Nanobody variants against a DUF2726 domain-containing protein

The nanobody covered a mostly helical surface of a DUF2726 domain-containing protein from Enterobacteriaceae, where leucines and a tyrosine lay among charged side chains. All structures and binding effects described here were predicted by computation, and none was measured.

Target sequence: MDTKLRQLMSDEELEFFSHLTRLCPEGMIPLARIKLTEFVFPLAEYGTDLFYHDFKELNKLTVPFLIYSFKKKKPVCVIYYLKDNKVGFNDSLESWLENCQISLFKIESPKDLYLNEDFLSVLEGE

Starting nanobody (VHH): EVQLVESGGGVVQPGGSLRLSCVASRITFNIKFMAWYRQTPGNQRDWLATIAYNGGAGYADSVKGRFTVSRDNAKNTVYLQMNSLRPEDTALYYCRDIRHGYWGQGTLVTVSS

Structure prediction before any mutation:
């Protein structure tokens, strides 16, 4: 099987990601295009019908950006960049993330990162 | 409680430069994110720039390329270097501790011939 390179992020997404990198303190790192089920799992017991139903819903999503904390060993927030409104979004996502103590931010332009007090507070941690 | 004091405002001709300072005192913690705002009469405060503890910074489009924010963490001081000043930059300039919501009292910049 022959393969070829595919661009992971658009130029605009790369610019947005660079702003996340400039803001992250030591001990945190931005990541892009992470499958939700890499870090969020159904509470239901593995092997049950409920587990497979819930997993199927979660497995539909790839989050565009998140901030990972090395101290907490988990994501602390997920960020959607909504300039184009083309990013797959699920209305239940905020509650699923809240169950895991992960904040959700919807950002319309890169400058909003620098003045969003709730987002910047997440980066200061505790 | 934190006290923020801006200084360095004054009267300058168009095309001139000014350097504002914001000194934080009475602090028991490192202030991670500091921002500059400005306000003209009858208007809301406009965001200009934010700087992180490590020096990472972002700017409003209206000042990008002309204004530079910097900080000296040892002195608990944030600076705003303003170049190529225009009459529309005339305003009261404030610094802000983003996480804790503190404001300074402001320093006046007047750009006029």

Residues are numbered sequentially along each chain, without an antibody numbering scheme. At the start, binder F33 lay against target L23, L120, L123 and E124, while binder W47 and T50 met target Y114. CDR3 reached target E117, L120 and the acidic C-terminus. Each variant was made from, and compared with, the best design so far, called the parent. All replacements were in the binder.

1. F33M+G58S ranked far lower than the parent. No reliable pose was obtained, so the new contacts were unknown. F33 in CDR1 had covered the target's leucine patch, and G58 in CDR2 had only grazed target Y114. A flexible methionine may have been a poor substitute for the flat ring, but the two replacements could not be separated.

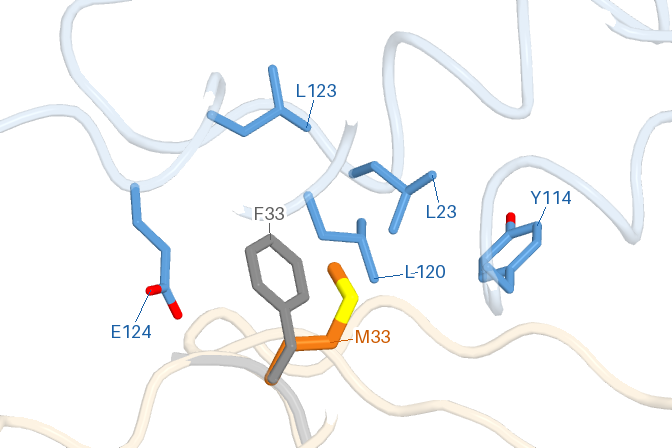
F33M laid onto the parent's pose near target L23, L120, L123 and E124, with the old side chain gray, the new one orange and target residues blue. Each close-up shows one of several predicted models, with close polar atoms joined by dashes; a bond that most other predictions lack is treated as absent in the text.

2. G58I was computed to be strongly unfavorable. It also gave no dependable model of the complex. Isoleucine branches at the beta carbon, right beside the backbone, and that bulk may have been hard to accommodate where glycine had sat next to target Y114.

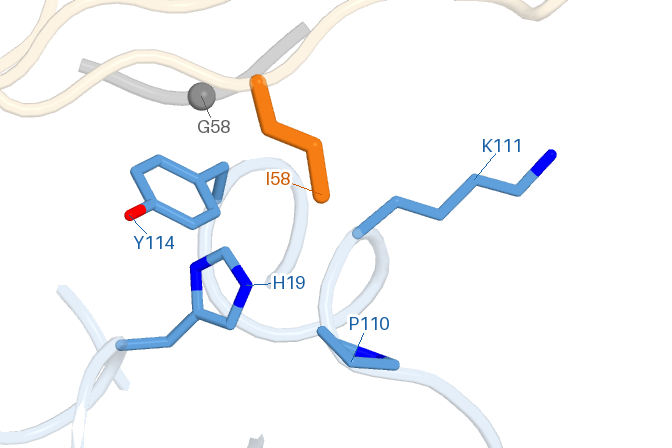
G58I with target H19, P110, K111 and Y114.

3. With F33W+N54L, predicted affinity was lower. Tryptophan kept the contacts with target L120, L123 and E124 but lost L23. In CDR2, N54 had lightly brushed target R22 and C24, whereas leucine rested on the target loop at P25 and E26. The larger ring may have fitted the leucine patch less well, although either replacement could have been responsible.

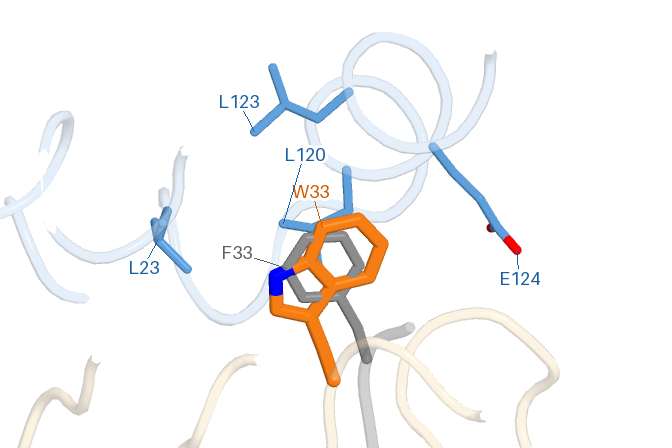
F33W with target L23, L120, L123 and E124.

4. N30R+K32L ranked higher and became the parent. Position 30 in CDR1 had no lasting target contact before or after. K32 had touched target E124 and made a backbone hydrogen bond to it; L32 lay against both P25 and E124, without that bond in this model. Elsewhere, binder D61 gained a salt bridge to target K111, and binder R99 lost its bridge to E124. Nonpolar contact between leucine and proline was a plausible benefit, but K32L was not tested alone.

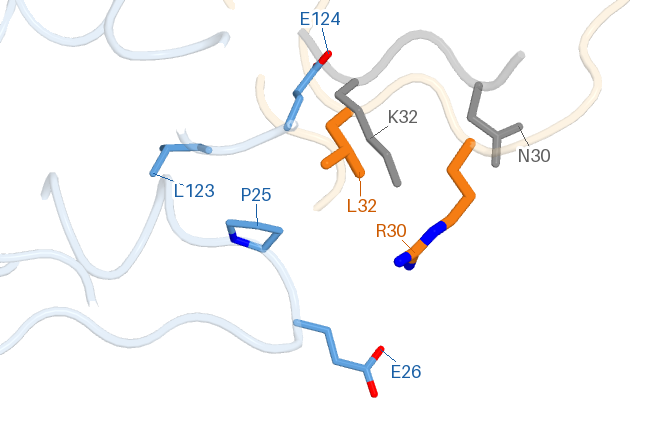
N30R+K32L with target P25, E26, L123 and E124.

5. G58M left the ranking about level, and the parent was kept. Methionine extended to target P110, K111 and Y114, and binder R99 picked up contacts with target L120 and S121. However, binder F33 lost target E124 and binder W47 lost target Y114, so gains and losses may have cancelled. The position evidently had room for a long side chain that was unbranched and flexible.

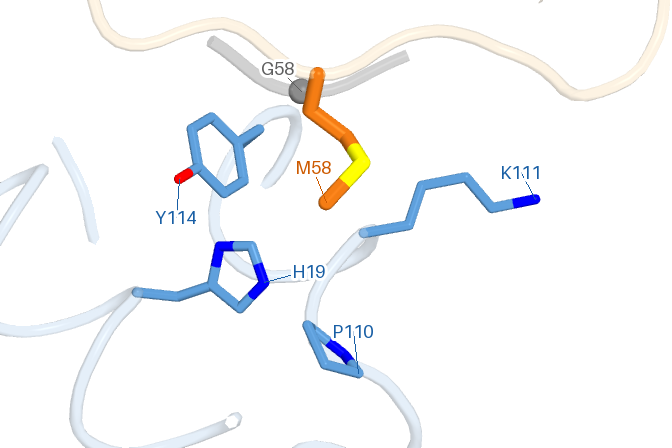
G58M with target H19, P110, K111 and Y114.

6. Predicted affinity fell steeply for R30W+F33N. The complex could not be modelled with confidence. R30 had made no stable contact, while F33 had spanned target L23, L120, L123 and E124. Placing a small polar amide against those leucines was the likelier cause, although an effect of the tryptophan was not excluded.

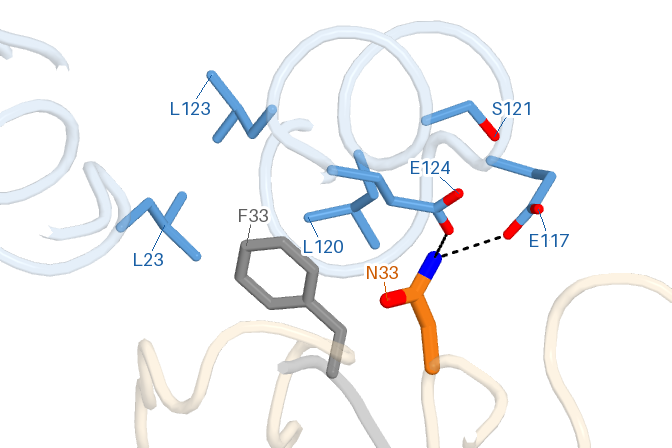
F33N with target L23, E117, L120, S121, L123 and E124.

7. L32F+G58S ranked far below the parent. No trustworthy pose emerged. Phenylalanine may have been too bulky for the place leucine held against target P25 and E124. However, G58S, beside target Y114, had also been present when variant 1 lost its pose, and it could have accounted for both results.

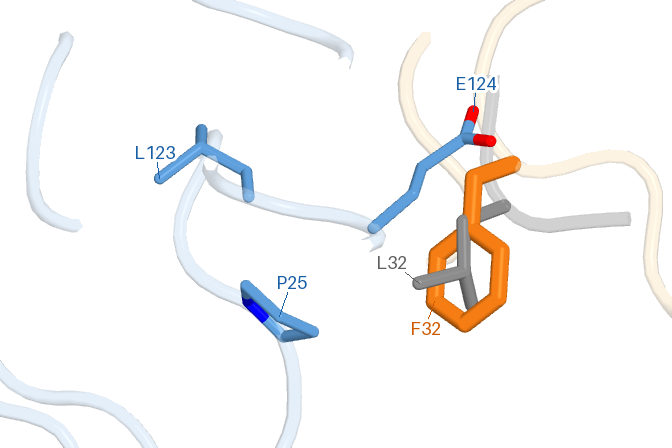
L32F with target P25, L123 and E124.

8. T50S was computed to be highly unfavorable. The binder no longer had a well-defined placement. T50 in CDR2 had both hydrogen-bonded to the backbone of target Y114 and pressed against that residue. Serine keeps the hydroxyl and lacks only a methyl group, which suggested that the methyl supplied close packing or held the hydroxyl in the bonding orientation.

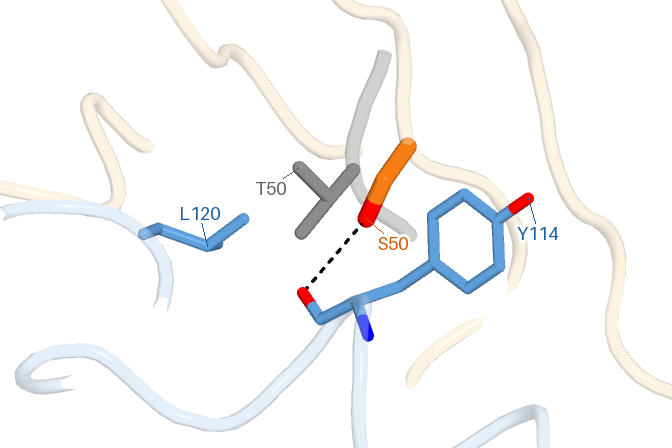
T50S with target Y114 and L120.

9. R30K made essentially no difference to predicted affinity, and R30 stayed. Neither arginine nor lysine held a steady contact with the target. An exchange of long, positive side chains outside the contact surface would be expected to matter little.

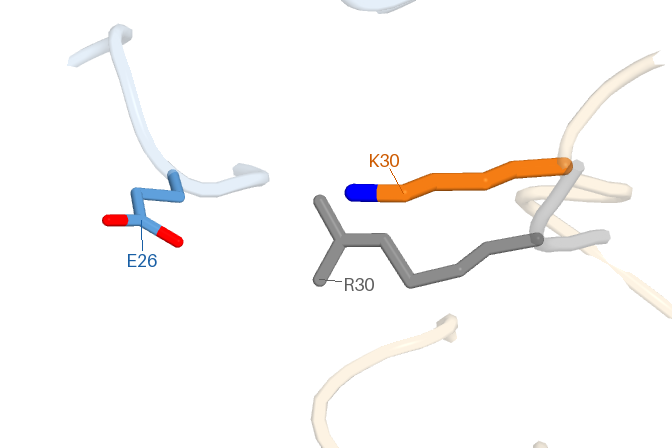
R30K with target E26.

10. For G56S, predicted affinity was higher, and the variant became the parent. Glycine at this CDR2 position had scarcely reached target R22. Serine lay against R22 and hydrogen-bonded to its backbone, while binder F33 lost contact with target L23. A small hydroxyl side chain seemed to suit this edge of the site, adding a polar contact with little bulk.

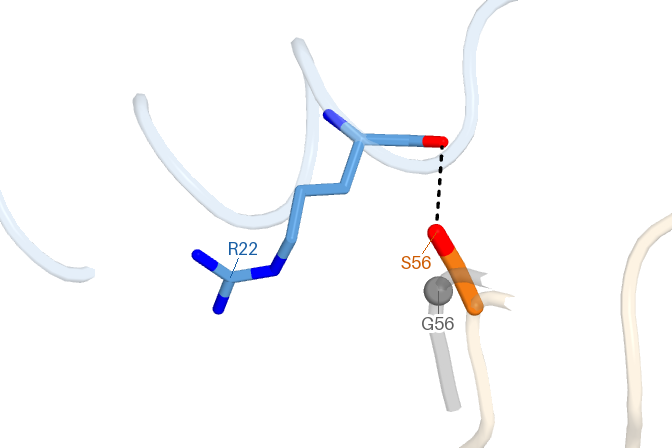
G56S with target R22.

11. N54V+Y59H ranked lower. In this parent, N54 hydrogen-bonded to the backbone of target R22; valine, whose side chain cannot form such a bond, made only a glancing contact. Position 59 in CDR2 remained at the fringe of target K111 as either tyrosine or histidine. The lost bond was the more apparent explanation, though it was not isolated from Y59H.

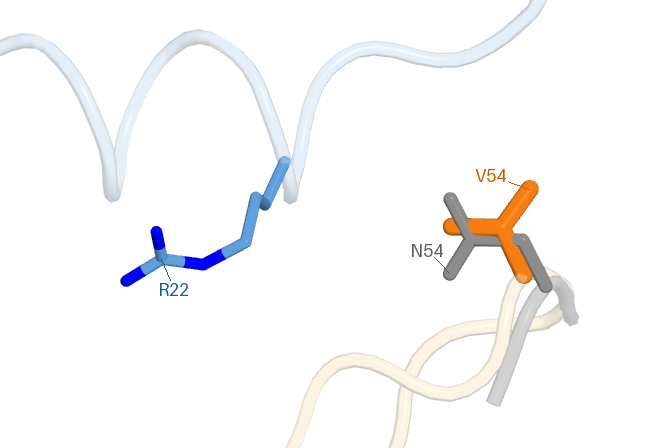
N54V with target R22.

12. R30V+T50V gave a much lower predicted affinity. The pose was too uncertain to assign contacts. R30 had not engaged the target, so suspicion fell mainly on position 50, where valine mimics the shape of threonine but has no hydroxyl for the backbone of target Y114. Together with T50S, this suggested that both branches of threonine mattered, with the caveat that position 30 changed too.

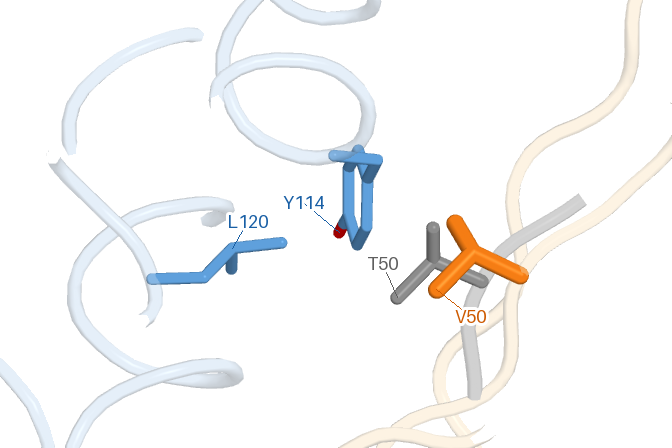
T50V with target Y114 and L120.

13. G58V was computed to be very unfavorable. Valine made fuller contact with target Y114 than glycine had, but binder W47 lost Y114 and gained target K111. Binder D61 and R96 also lost packing against target K111 and E117, respectively. As with isoleucine, and unlike methionine, branching near the backbone may have disturbed the surrounding fit by more than a new contact could repay.

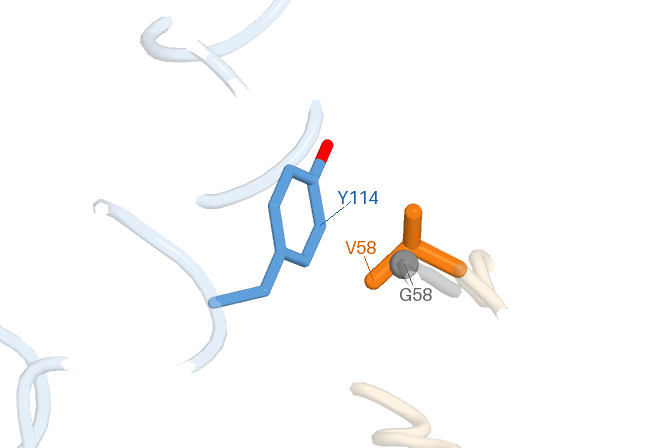
G58V with target Y114.

14. A57D+I98W ranked much lower than the parent. Position 57 in CDR2 still only skimmed target Y114, and tryptophan in CDR3 met target E117 and L120, as isoleucine had. Binder R99 regained its salt bridge to target E124, while binder R96 lost packing against E117. These modest shifts did not explain so large a drop, and neither replacement could be singled out.

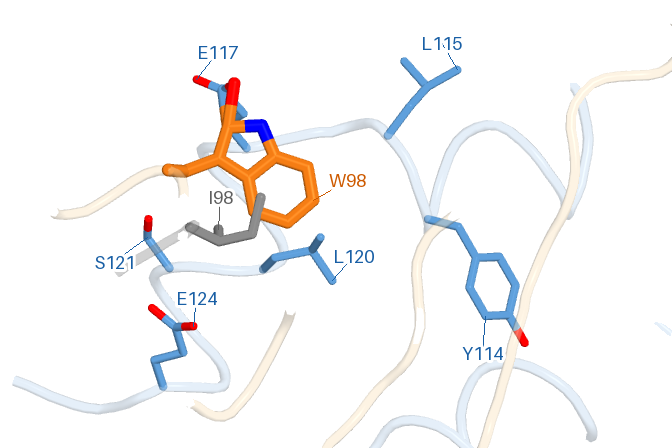
I98W with target Y114, L115, E117, L120, S121 and E124.

15. With L32I+T50W, predicted affinity dropped sharply. No convincing pose was found. In the parent, L32 touched target E124 and made a backbone hydrogen bond to it, and T50 was bonded to the backbone of target Y114. Tryptophan removed the hydroxyl and added a large ring at a position sensitive even to serine, making it the likelier cause, though L32I may have contributed.

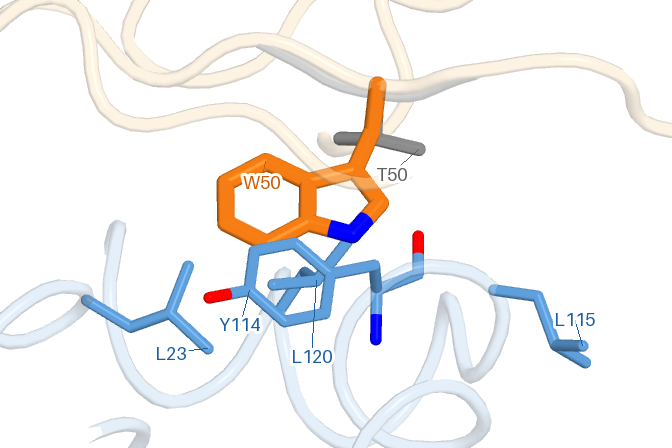
T50W laid onto the parent's pose near target L23, Y114, L115 and L120.

16. I98L was computed to be unfavorable. Isoleucine had rested on target E117 and L120, but leucine kept only E117. The two side chains are equal in size and differ in where they branch, so the shape of isoleucine appeared better matched to this nonpolar part of the helix.

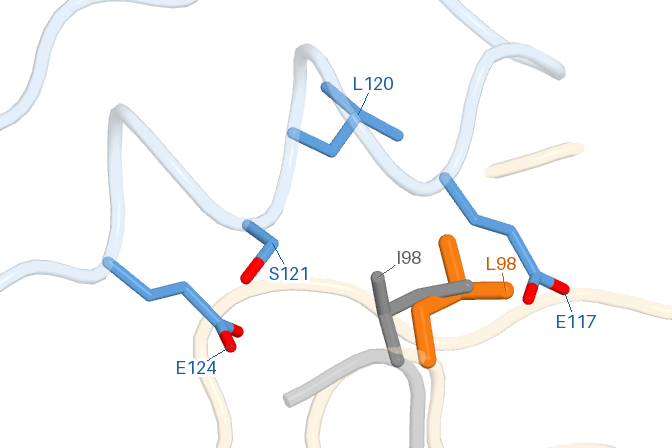
I98L with target E117, L120, S121 and E124.

17. R99A ranked higher and was carried forward. In the parent, this CDR3 arginine touched target E124 and made a backbone hydrogen bond to it, but formed no salt bridge. Alanine sat against target L120 and E124, with a backbone hydrogen bond to S121. Binder I98 gained target L115 and binder H100 gained E124. Binder Y37 lost a hydrogen bond to target E117, and binder D61 and R96 lost some packing. Removing the long side chain probably let CDR3 settle closer to the helix.

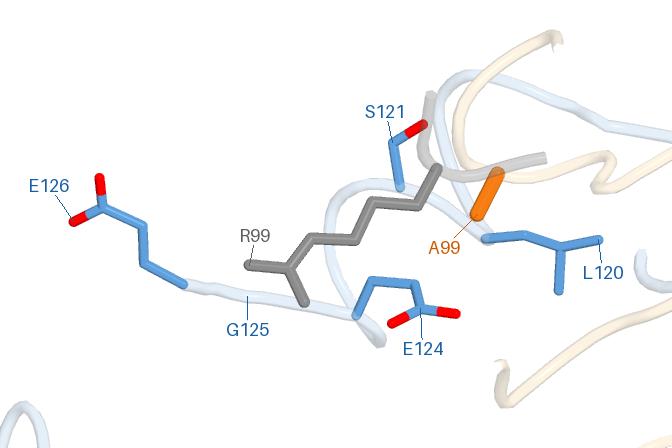
R99A with target L120, S121, E124, G125 and E126.

18. I98L, now alongside A99, gave a lower predicted affinity. Isoleucine had contacted target L115 and L120, whereas leucine contacted E117 and L120, and binder A99 lost its hold on L120. In both parents, then, leucine reduced CDR3 contact with the target's leucines, which supported a preference based on shape.

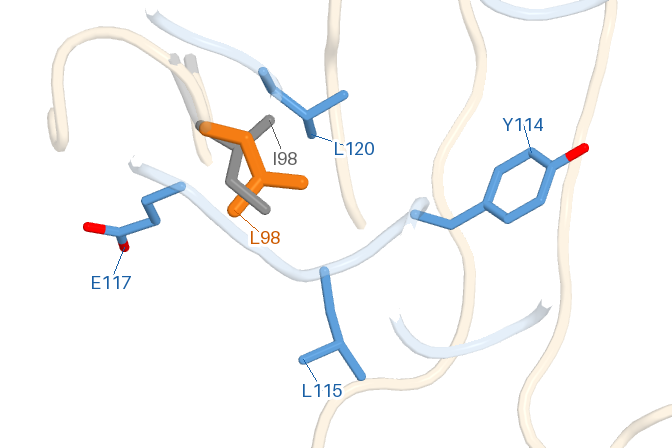
I98L with target Y114, L115, E117 and L120.

The best design overall was variant 17, carrying N30R+K32L+G56S+R99A. It ranked far higher than the starting nanobody, and its interface was predicted with confidence.

Final sequence: EVQLVESGGGVVQPGGSLRLSCVASRITFRILFMAWYRQTPGNQRDWLATIAYNGSAGYADSVKGRFTVSRDNAKNTVYLQMNSLRPEDTALYYCRDIAHGYWGQGTLVTVSS

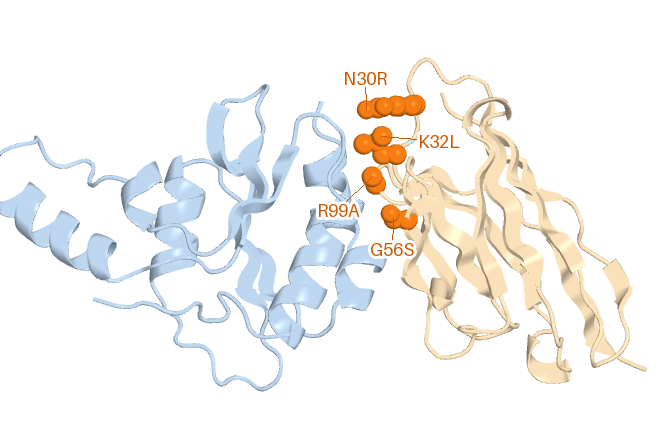
The whole final complex, with the target pale blue, the binder pale orange and the side chains that differ from the start as orange spheres.

Against this target, the predictions favored a closely fitted nonpolar core. Binder F33 covered target L23, L120, L123 and E124, binder I98 lay on L115 and L120, and framework W47 met Y114 and L115. Threonine at binder position 50 supplied both packing and a backbone hydrogen bond at target Y114. Alanine at binder position 99 was preferred to arginine, despite the acidic residues nearby.

Around that core, the predictions favored small polar side chains at binder positions 54 and 56, beside target R22. In the final model N54 made the hydrogen bond to the R22 backbone and S56 provided packing. Binder L32 met target P25 and E124, though its benefit was seen only together with N30R. Salt bridges joined binder D61 to target K111 and binder R96 to target E117. Neither of those positions was varied, nor was W47 or binder D97, which remained close to the like charge of target E124.

The predictions most clearly disfavored beta-branched residues at binder position 58, serine at 50 and leucine at 98. Every other variant that altered F33, T50 or I98 also ranked lower, though each carried a second replacement. Added bulk or extra contacts alone did not raise predicted affinity reliably, and the favored designs kept the core side chains while adjusting their neighbors.